Designing an antibody Fv against an Acidobacteriota carrier domain

This site on a carrier domain-containing protein from an Acidobacteriota bacterium mixes acidic and hydrophobic side chains on a largely helical surface. The chemical problem is to cover the nonpolar parts without stranding nearby carboxylates away from water or a partner. All structures and outcomes here are computed predictions, untested by experiment.

Target sequence: MSSIEMVEDIKRLIIELKPEVAGKVNDEARLQSEIGLTSVEIIDLVIAAEDEFEIEIPDDDTGELMDATVLDLALRVKSLISV

Starting Fv: VH: QVQLVQSGAEVKKPGSSVKVSCKASGGSLRKEFISWVRQAPGQGLEWMGWIVRTFKKENYAQKFQGRVIITADESSNTAYMELNSLKSEDTAVYYCAKMYKGYYVRGSPDRYNFFDIWGQGTMVTVSS VL: DIVLTQTPLSLPVSLGDQASISCRSSQSLLGSNGNTLLHWYLQKPGQSPKLLIYKVSNRESGVPDRFSGSGSGTDFTLKISRVEAEDLGVYFCSQANQDPIVTFGAGTKLELK

Folding the sequences together gives this model.
């Protein structure tokens, strides 16, 4: 799966979880400060990504994801998928 | 099936602290929202706060802010609630409960947010 | 925080009666995402609370069809069409629309006359 495909998948997850932010979702947008997801919504997003892609994000990394960009999250998820 | 088993009843003196444990079996607490809810004798249910271990994120009801500490430990699959500066009105049964938020399924963004699994409760008695 | 007001606080019944319990919210529970996270729990004597009805009207697995939930906005109702002995206990409504905050009604004790 390419980085481009993963970014599009993450955007789809965000929009499915919170449709009203669709117009704010782009590769470089920060999840909390720019898209406006709450901490709980970002936790829900990360858990949804773990379920969808069958991965487990290391505990040391989860705090950094709270205001990561869409691209940052996508690259992290992609890095955890087995090759 | 996930089960939550709590530590035993405690008798405490005013001004002391209590720490109640909530051990999960049949499933991991890693990404679960674990709440603590208390019930004074003959009274209703009072939500105290929650934790999600993998995000090291907790939130407390305003009433308990500054007195309650909720923690979780992955290696033991156990959540904890510590209540400090105990008073007689803190005499209650303390429950841990797991929130079911829903499992993500593509195209089905339903949310639930109900407590599906409860521990058996821990009686904490505060008396002089 | 959203306040839930339950009425009545005590509901004496005979077995076989219909029972009706009201839960009123201080704010509308119609979330921006369309979810109404109003739930009902039953606590039988000496037991932990158990989920009965979720999202206003959906029965949890194993809950008899004599239980029904209804309502919208600020006004919600739990009905039991024919009360049985196993239905006795305290009924709590709860809301989770202010995620992560959860609040409960004060409870309605369903008891024999």
């Amino acid at each position: 799966m390419s980085s481009i495909e993963m970014v599009e998948d993450i955007k789809r997850l965000i929009i499915e979880l919170k449709p009203e932010v669709a117009g704010k979702v782009n590769d470089e947008a920060r999840l909390q400060s720019e898209i406006g997801l709450t901490s709980v919504e970002i936790i829900d997003l990360v858990i949804a990504a773990e379920d969808e892609f069958e991965i487990e994000i290391p505990d040391d990394d989860t705090g950094e994801l709270m205001d990561a960009t869409v691209l940052d999250l996508a690259l992290r998820v992609k890095s955890l998928i087995s090759v | 099936q996930v089960q939550l088993v709590q530590s035993g009843a405690e008798v405490k003196k005013p001004g002391s602290s209590v720490k109640v444990s909530c051990k999960a079996s049949g499933g991991s607490l890693r990404k679960e929202f674990i709440s603590w809810v208390r019930q004074a004798p003959g009274q209703g249910l009072e939500w105290m706060g929650w934790i999600v271990r993998t995000f090291k994120k907790e939130n407390y009801a305003q009433k308990f802010q500054g007195r309650v500490i909720i923690t979780a430990d992955e290696s033991s699959n156990t959540a904890y609630m510590e209540l400090n500066s105990l008073k007689s009105e803190d005499t209650a049964v303390y429950y841990c409960a797991k929130m079911y938020k829903g499992y993500y399924v593509r195209g089905s963004p339903d949310r639930y947010n109900f407590f599906d699994i409860w521990g058996q409760g821990t009686m904490v008695t505060v008396s002089s | 925080d959203i306040v839930l007001t339950q009425t009545p606080l005590s509901l004496p019944v005979s077995l076989g009666d219909q029972a009706s319990i009201s839960c009123r919210s201080s704010q509308s529970l119609l979330g921006s995402n369309g979810n109404t996270l109003l739930h009902w729990y039953l606590q039988k004597p000496g037991q932990s609370p158990k989920l009965l009805i979720y999202k206003v009207s959906n029965r949890e697995s194993g809950v008899p069809d004599r239980f029904s939930g209804s309502g919208s906005g600020t006004d919600f109702t739990l009905k039991i069409s024919r009360v049985e002995a196993e239905d006795l206990g305290v009924y709590f409504c709860s809301q989770a629309n202010q995620d992560p905050i959860v609040t409960f009604g004060a409870g309605t004790k369903l008891e024999l006359k």

Numbering is sequential along each chain, rather than by an antibody scheme. Binder residues are marked heavy or light, and all others are the target's. Each candidate is made from and compared with the parent, the best design so far.

The first candidate combines heavy Tyr103Thr and heavy Arg111Trp, both in CDR-H3. The tyrosine rests against target Asp51, and the arginine forms a salt bridge with Asp44. The variant is predicted to be strongly affinity-lowering, and the starting design remains the parent. No reliable binding pose emerges. Losing a charge pair and an aromatic contact is a plausible cause, though the two cannot be separated.

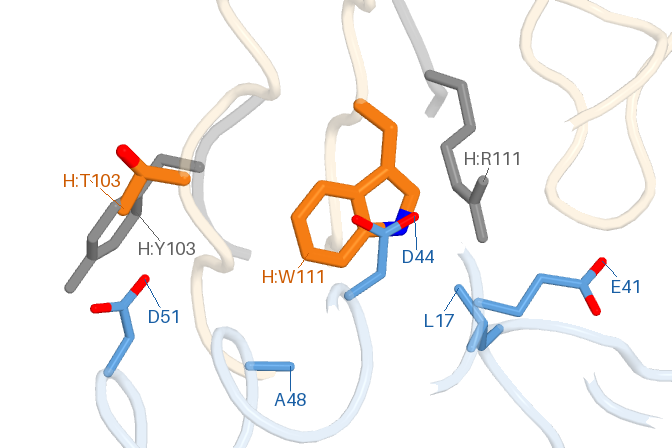
Heavy Tyr103Thr and Arg111Trp, old side chains gray and new ones orange, with target Leu17, Glu41, Asp44, Ala48 and Asp51 in blue. Each close-up shows one of several predicted models, with close polar atoms joined by dashes; the description keeps to bonds found in a majority of the models.

Heavy Gly107Ala comes with light Asp99Ile. The CDR-H3 glycine grazes target Glu16, while the CDR-L3 aspartate sits near the like charge of Asp44. We'd expect binding to be weaker than the parent's, so both are dropped. The isoleucine reaches Val40, and the alanine makes no lasting contact. These contacts do not explain the loss, though the loop may need glycine's flexibility.

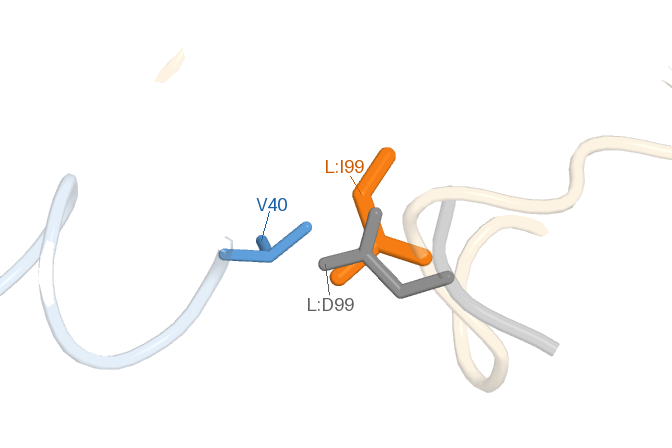
Light Asp99Ile beside target Val40.

Heavy Lys101Val replaces a CDR-H3 lysine that pairs with target Asp44. The predicted consequence is greatly weakened binding, and the lysine stays. The candidate cannot be placed with confidence, which suggests that this salt bridge, impossible for a short neutral valine, anchors the loop.

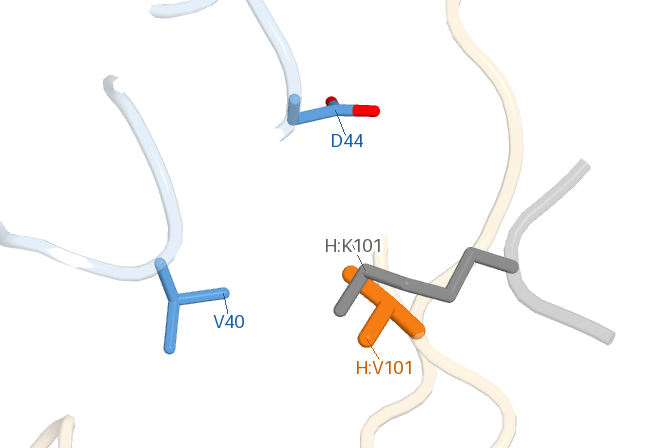
Heavy Lys101Val with target Val40 and Asp44.

Heavy Tyr103Leu and heavy Tyr104His change adjacent rings. The first touches target Asp51; the second lies against Leu13, Ala48 and Glu52 and hydrogen-bonds to Glu16. The computed binding call is essentially no change, and the parent stands. The leucine meets Asp44 and Ile47, the histidine only brushes Glu16, and heavy Arg111 gains a hydrogen bond to the Leu17 backbone. Gains and losses may cancel.

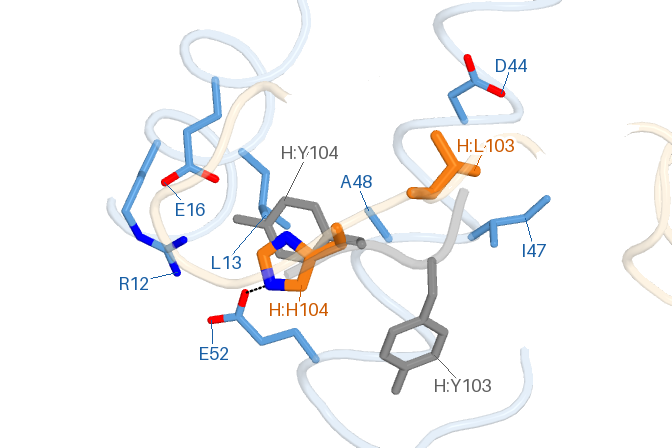
Heavy Tyr103Leu and Tyr104His among target Leu13, Glu16, Asp44, Ile47 and Glu52.

Heavy Arg30Tyr is paired with light Asp99Gly. The CDR-H1 arginine bridges target Glu56 and Asp59 and hydrogen-bonds to the Ile57 backbone; the aspartate lies near Asp44. Predicted affinity goes down, and neither is kept. The pose is uncertain, but losing the arginine's network may outweigh any relief of repulsion.

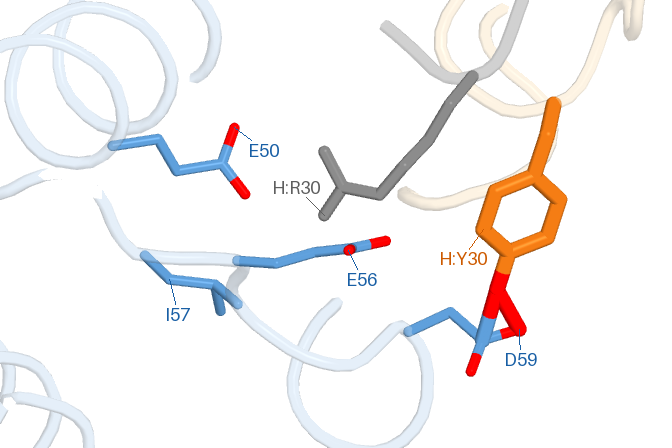
Heavy Arg30Tyr with target Glu50, Glu56, Ile57 and Asp59.

Heavy Thr54Met alters a CDR-H2 residue that hydrogen-bonds to target Asp59 and, through its backbone, to Thr62. The variant is predicted to be strongly affinity-enhancing and becomes the parent. Methionine gives up the Asp59 bond, keeps the backbone bond and reaches Ile47, while heavy Val52 settles against Ile43. Covering these isoleucines is probably worth more than a polar contact that water can replace.

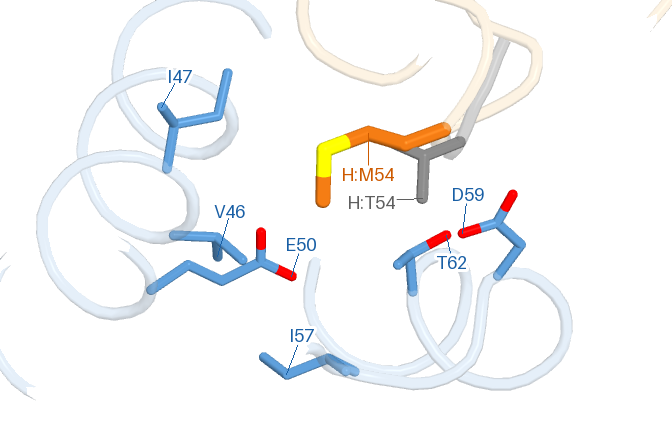
Heavy Thr54Met with target Val46, Ile47, Glu50, Asp59 and Thr62.

Heavy Phe33Met removes a CDR-H1 ring spanning target Val40 and Ile43. We'd expect weaker binding than the parent's, so phenylalanine stays. Methionine touches only Val40, suggesting that a slender, flexible chain covers this patch less well.

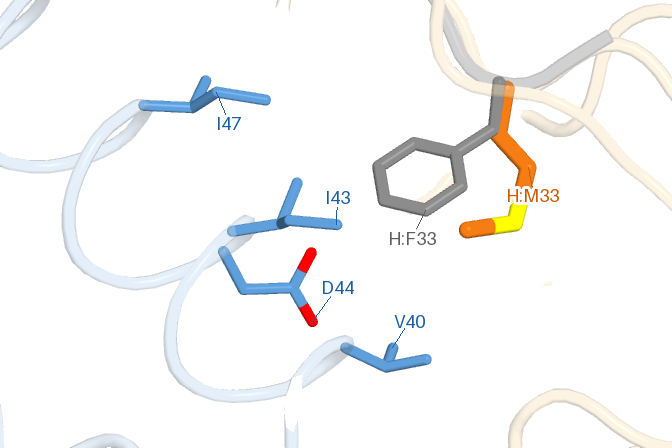
Heavy Phe33Met with target Val40, Ile43, Asp44 and Ile47.

Heavy Phe55Tyr adds a hydroxyl to the CDR-H2 ring seated among target Ile43, Val46, Thr62 and Met66. The modelled consequence is much weaker binding, and the mutation is discarded. Tyrosine loses Met66, and despite some new contacts elsewhere, heavy Arg30 loses its Glu50 salt bridge, Glu56 packing and Ile57 hydrogen bond. The hydroxyl probably fits poorly in this mostly nonpolar site and disturbs the neighbouring loop.

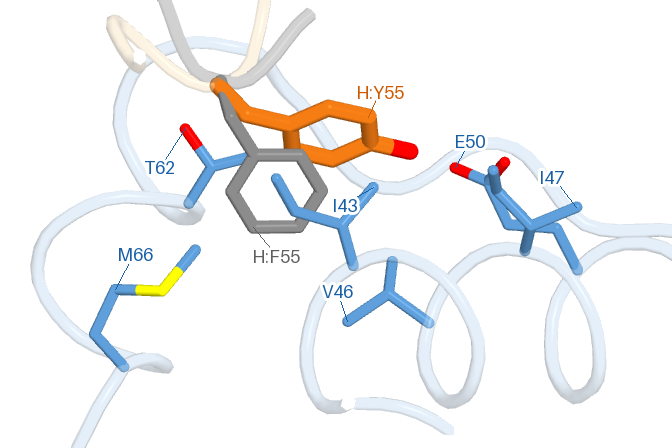
Heavy Phe55Tyr among target Ile43, Val46, Thr62 and Met66.

Heavy Tyr104Arg comes with heavy Arg106Gly. The tyrosine contacts target Leu13 and Glu16, and the old arginine pairs with Glu52 while lying against the positive Arg12. The predicted binding call is no real change, leaving the parent in place. Neither new residue holds a contact, so the lost interactions may be worth little on balance.

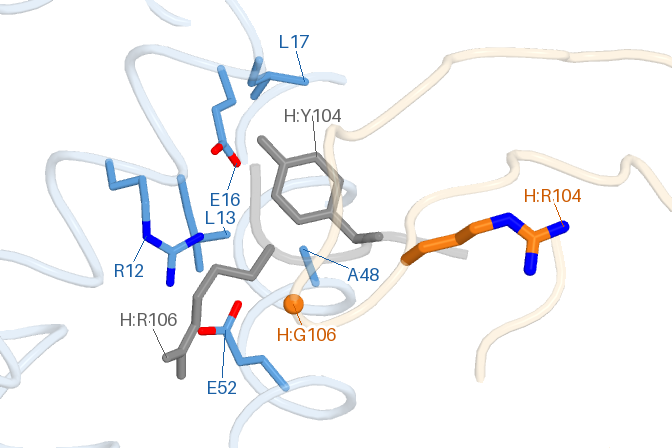
Heavy Tyr104Arg and Arg106Gly with target Arg12, Leu13, Glu16 and Glu52.

Heavy Tyr104His now appears alone, replacing the ring that touches target Leu13 and hydrogen-bonds to Glu16. Predicted affinity goes up, and this candidate becomes the parent. Histidine has no persistent contact, but heavy Tyr103 now lies against Asp44 and Ile47 and hydrogen-bonds to Asp44. The smaller ring may let its neighbour settle, which could explain why the earlier pairing with heavy Leu103 shows no gain.

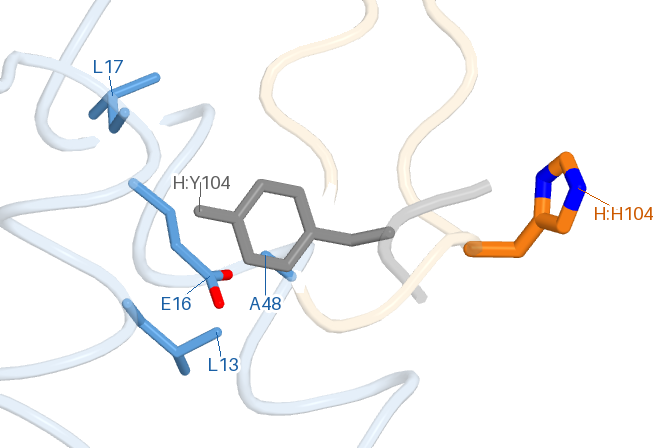
Heavy Tyr104His with target Leu13, Glu16, Leu17 and Ala48.

Heavy Lys31Tyr is combined with heavy Phe55Val. The CDR-H1 lysine touches target Ile47 and bridges Glu50 and Asp51; the phenylalanine covers Ile43, Val46, Thr62 and Met66. The variant is modelled as sharply affinity-lowering and is set aside. It has no dependable pose, and the lost charge, the lost bulk or both could be responsible.

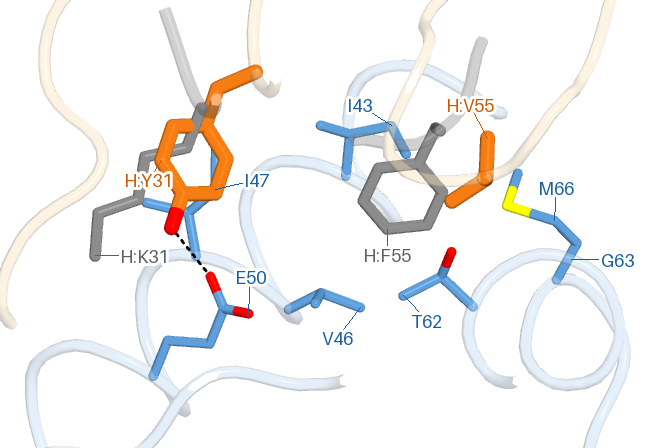
Heavy Lys31Tyr and Phe55Val with target Ile43, Val46, Ile47, Glu50 and Met66.

Heavy Val52Asp accompanies heavy Tyr103Ile. The valine touches target Ile43, and the tyrosine contacts Asp44, Ile47 and Ala48. We'd expect binding far weaker than the parent's, so neither carries forward. The binder's placement is unresolved. A carboxylate facing isoleucine on an acidic surface is probably costly, although losing the tyrosine's hydrogen bond may contribute.

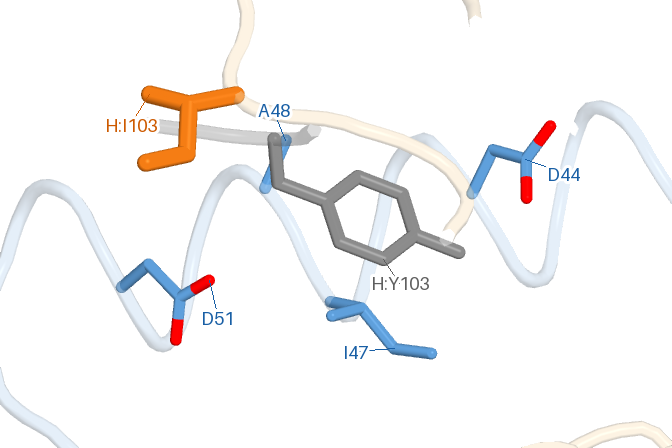
Heavy Tyr103Ile, laid onto the parent's pose, with target Asp44, Ile47, Ala48 and Asp51.

Heavy Phe33Ile and heavy Tyr103Ser remove two rings, one on target Val40 and Ile43, the other on Asp44, Ile47 and Ala48. The computed consequence is greatly weakened binding, and the parent stands. Isoleucine keeps both partners, but serine finds none. The pose shifts, and heavy Lys31 loses its bridge to Glu50. Smaller side chains may brace the interface less well.

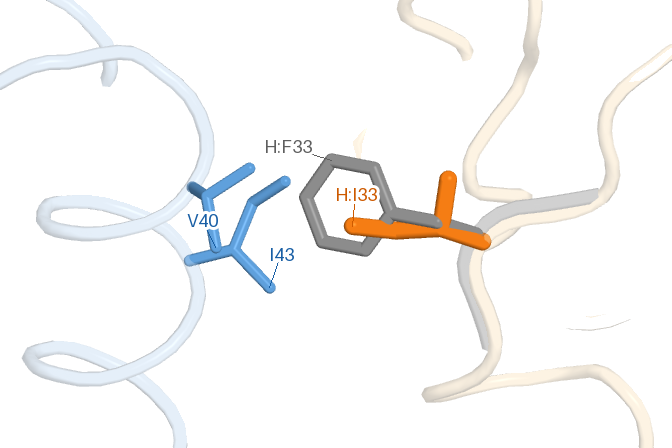
Heavy Phe33Ile with target Val40 and Ile43, the parent laid onto the candidate's pose.

Heavy Arg30Asn replaces an arginine that now bridges target Glu50, Glu56 and Asp59 and bonds to the Ile57 backbone. The predicted binding call is a large loss, so arginine stays. Asparagine manages only a hydrogen bond to Asp59, heavy Lys31 loses Asp51, and both it and heavy Met54 come off Ile47. Arginine's reach and charge appear to hold the surrounding contacts in place.

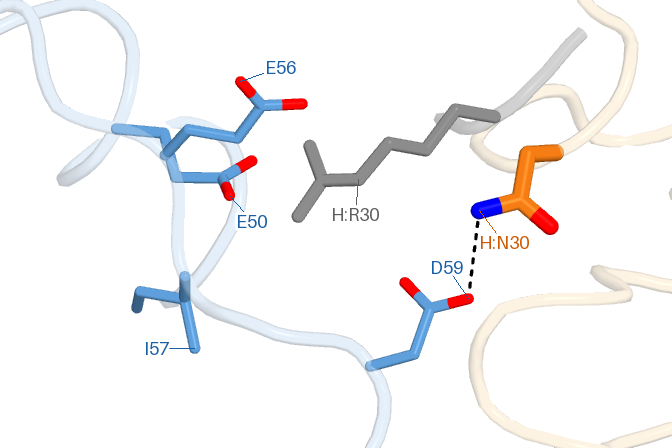
Heavy Arg30Asn with target Glu50, Glu56, Ile57 and Asp59.

Heavy Arg30Thr changes that same acid-bridging residue, together with heavy Arg53Thr, where the old CDR-H2 side chain only skims target Asp59. Predicted affinity goes down steeply, and both are dropped. No trustworthy pose results. This fits the other replacements of heavy Arg30, though removing another positive charge may add to the cost.

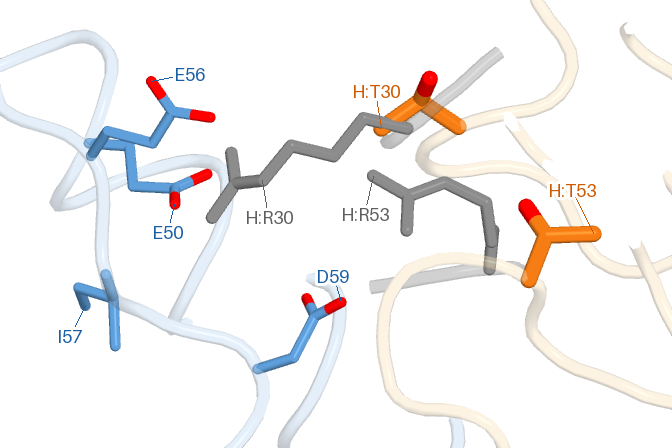
Heavy Arg30Thr and Arg53Thr with target Glu50, Glu56, Ile57 and Asp59.

Heavy Val52Ile and light Pro100Leu alter residues resting on target Ile43 and Val40, respectively. The variant is predicted to be affinity-enhancing and becomes the parent. Both larger side chains keep their partners and may cover them more fully, though neither can be credited alone. Elsewhere, heavy Lys31, Lys56 and Pro109 gain packing against Glu50, Asp59 and Glu16, respectively, while heavy Lys57 leaves Ile43. Heavy Tyr103 releases Asp44, so that hydrogen bond seems dispensable here.

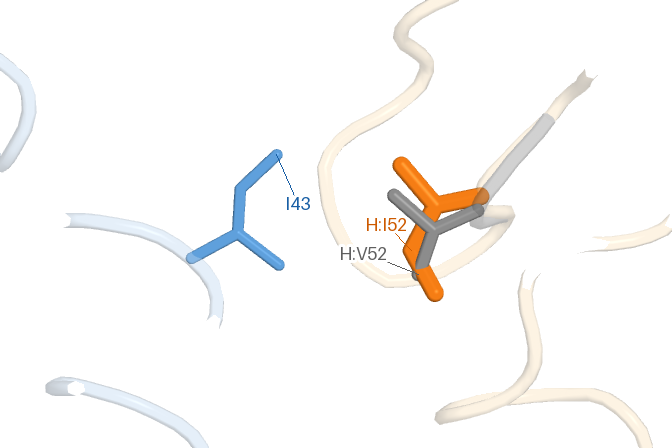
Heavy Val52Ile beside target Ile43.

Heavy Ser108Val changes a CDR-H3 serine with no settled target contact. We'd expect binding on par with the parent's, and the mutation is not adopted. Valine meets Leu13, Glu16 and Leu17, but heavy Pro109 loses the latter two, so one contact probably just substitutes for another.

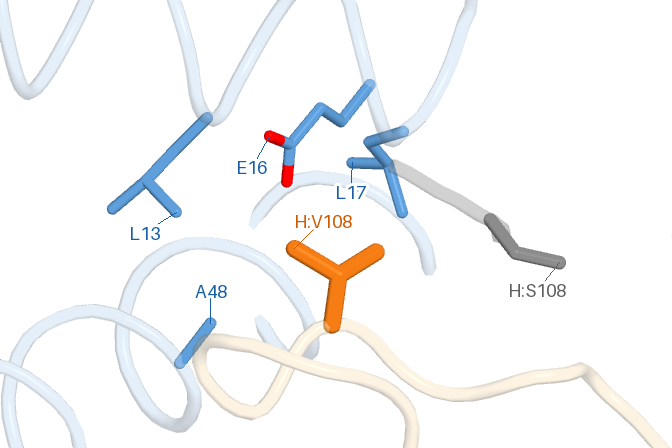
Heavy Ser108Val with target Leu13, Glu16, Leu17 and Ala48, the parent laid onto the candidate's pose.

The best design carries heavy Val52Ile, Thr54Met and Tyr104His with light Pro100Leu. Its interface is modelled with confidence, and its predicted binding is far stronger than the starting Fv's.

Final Fv: VH: QVQLVQSGAEVKKPGSSVKVSCKASGGSLRKEFISWVRQAPGQGLEWMGWIIRMFKKENYAQKFQGRVIITADESSNTAYMELNSLKSEDTAVYYCAKMYKGYHVRGSPDRYNFFDIWGQGTMVTVSS VL: DIVLTQTPLSLPVSLGDQASISCRSSQSLLGSNGNTLLHWYLQKPGQSPKLLIYKVSNRESGVPDRFSGSGSGTDFTLKISRVEAEDLGVYFCSQANQDLIVTFGAGTKLELK

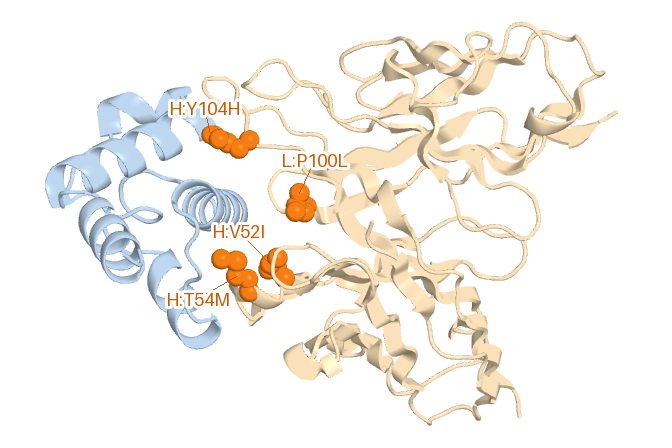
The whole final complex, with the target pale blue, the binder pale orange and side chains that differ from the start as orange spheres.

The predictions favor nonpolar cover over target Val40, Ile43, Val46, Ile47 and Met66. That means phenylalanine at heavy 33 and 55, methionine at heavy 54 and, on the evidence of a paired change, larger aliphatic side chains at heavy 52 and light 100. Around this patch they favor long, positive side chains: heavy Arg30 toward Glu50, Glu56 and Asp59, and heavy Lys101 toward Asp44. Heavy Lys31 and Arg111 appear to serve similarly, though neither is changed alone. In CDR-H3, histidine is preferred to tyrosine at heavy 104, tyrosine remains the safest choice at heavy 103, and extra contact with Leu13 and Glu16 brings little. The predictions argue against removing the charges that face Asp44 and the acids around Glu56, trimming the rings over Ile43, or bringing a hydroxyl or carboxylate into the hydrophobic patch.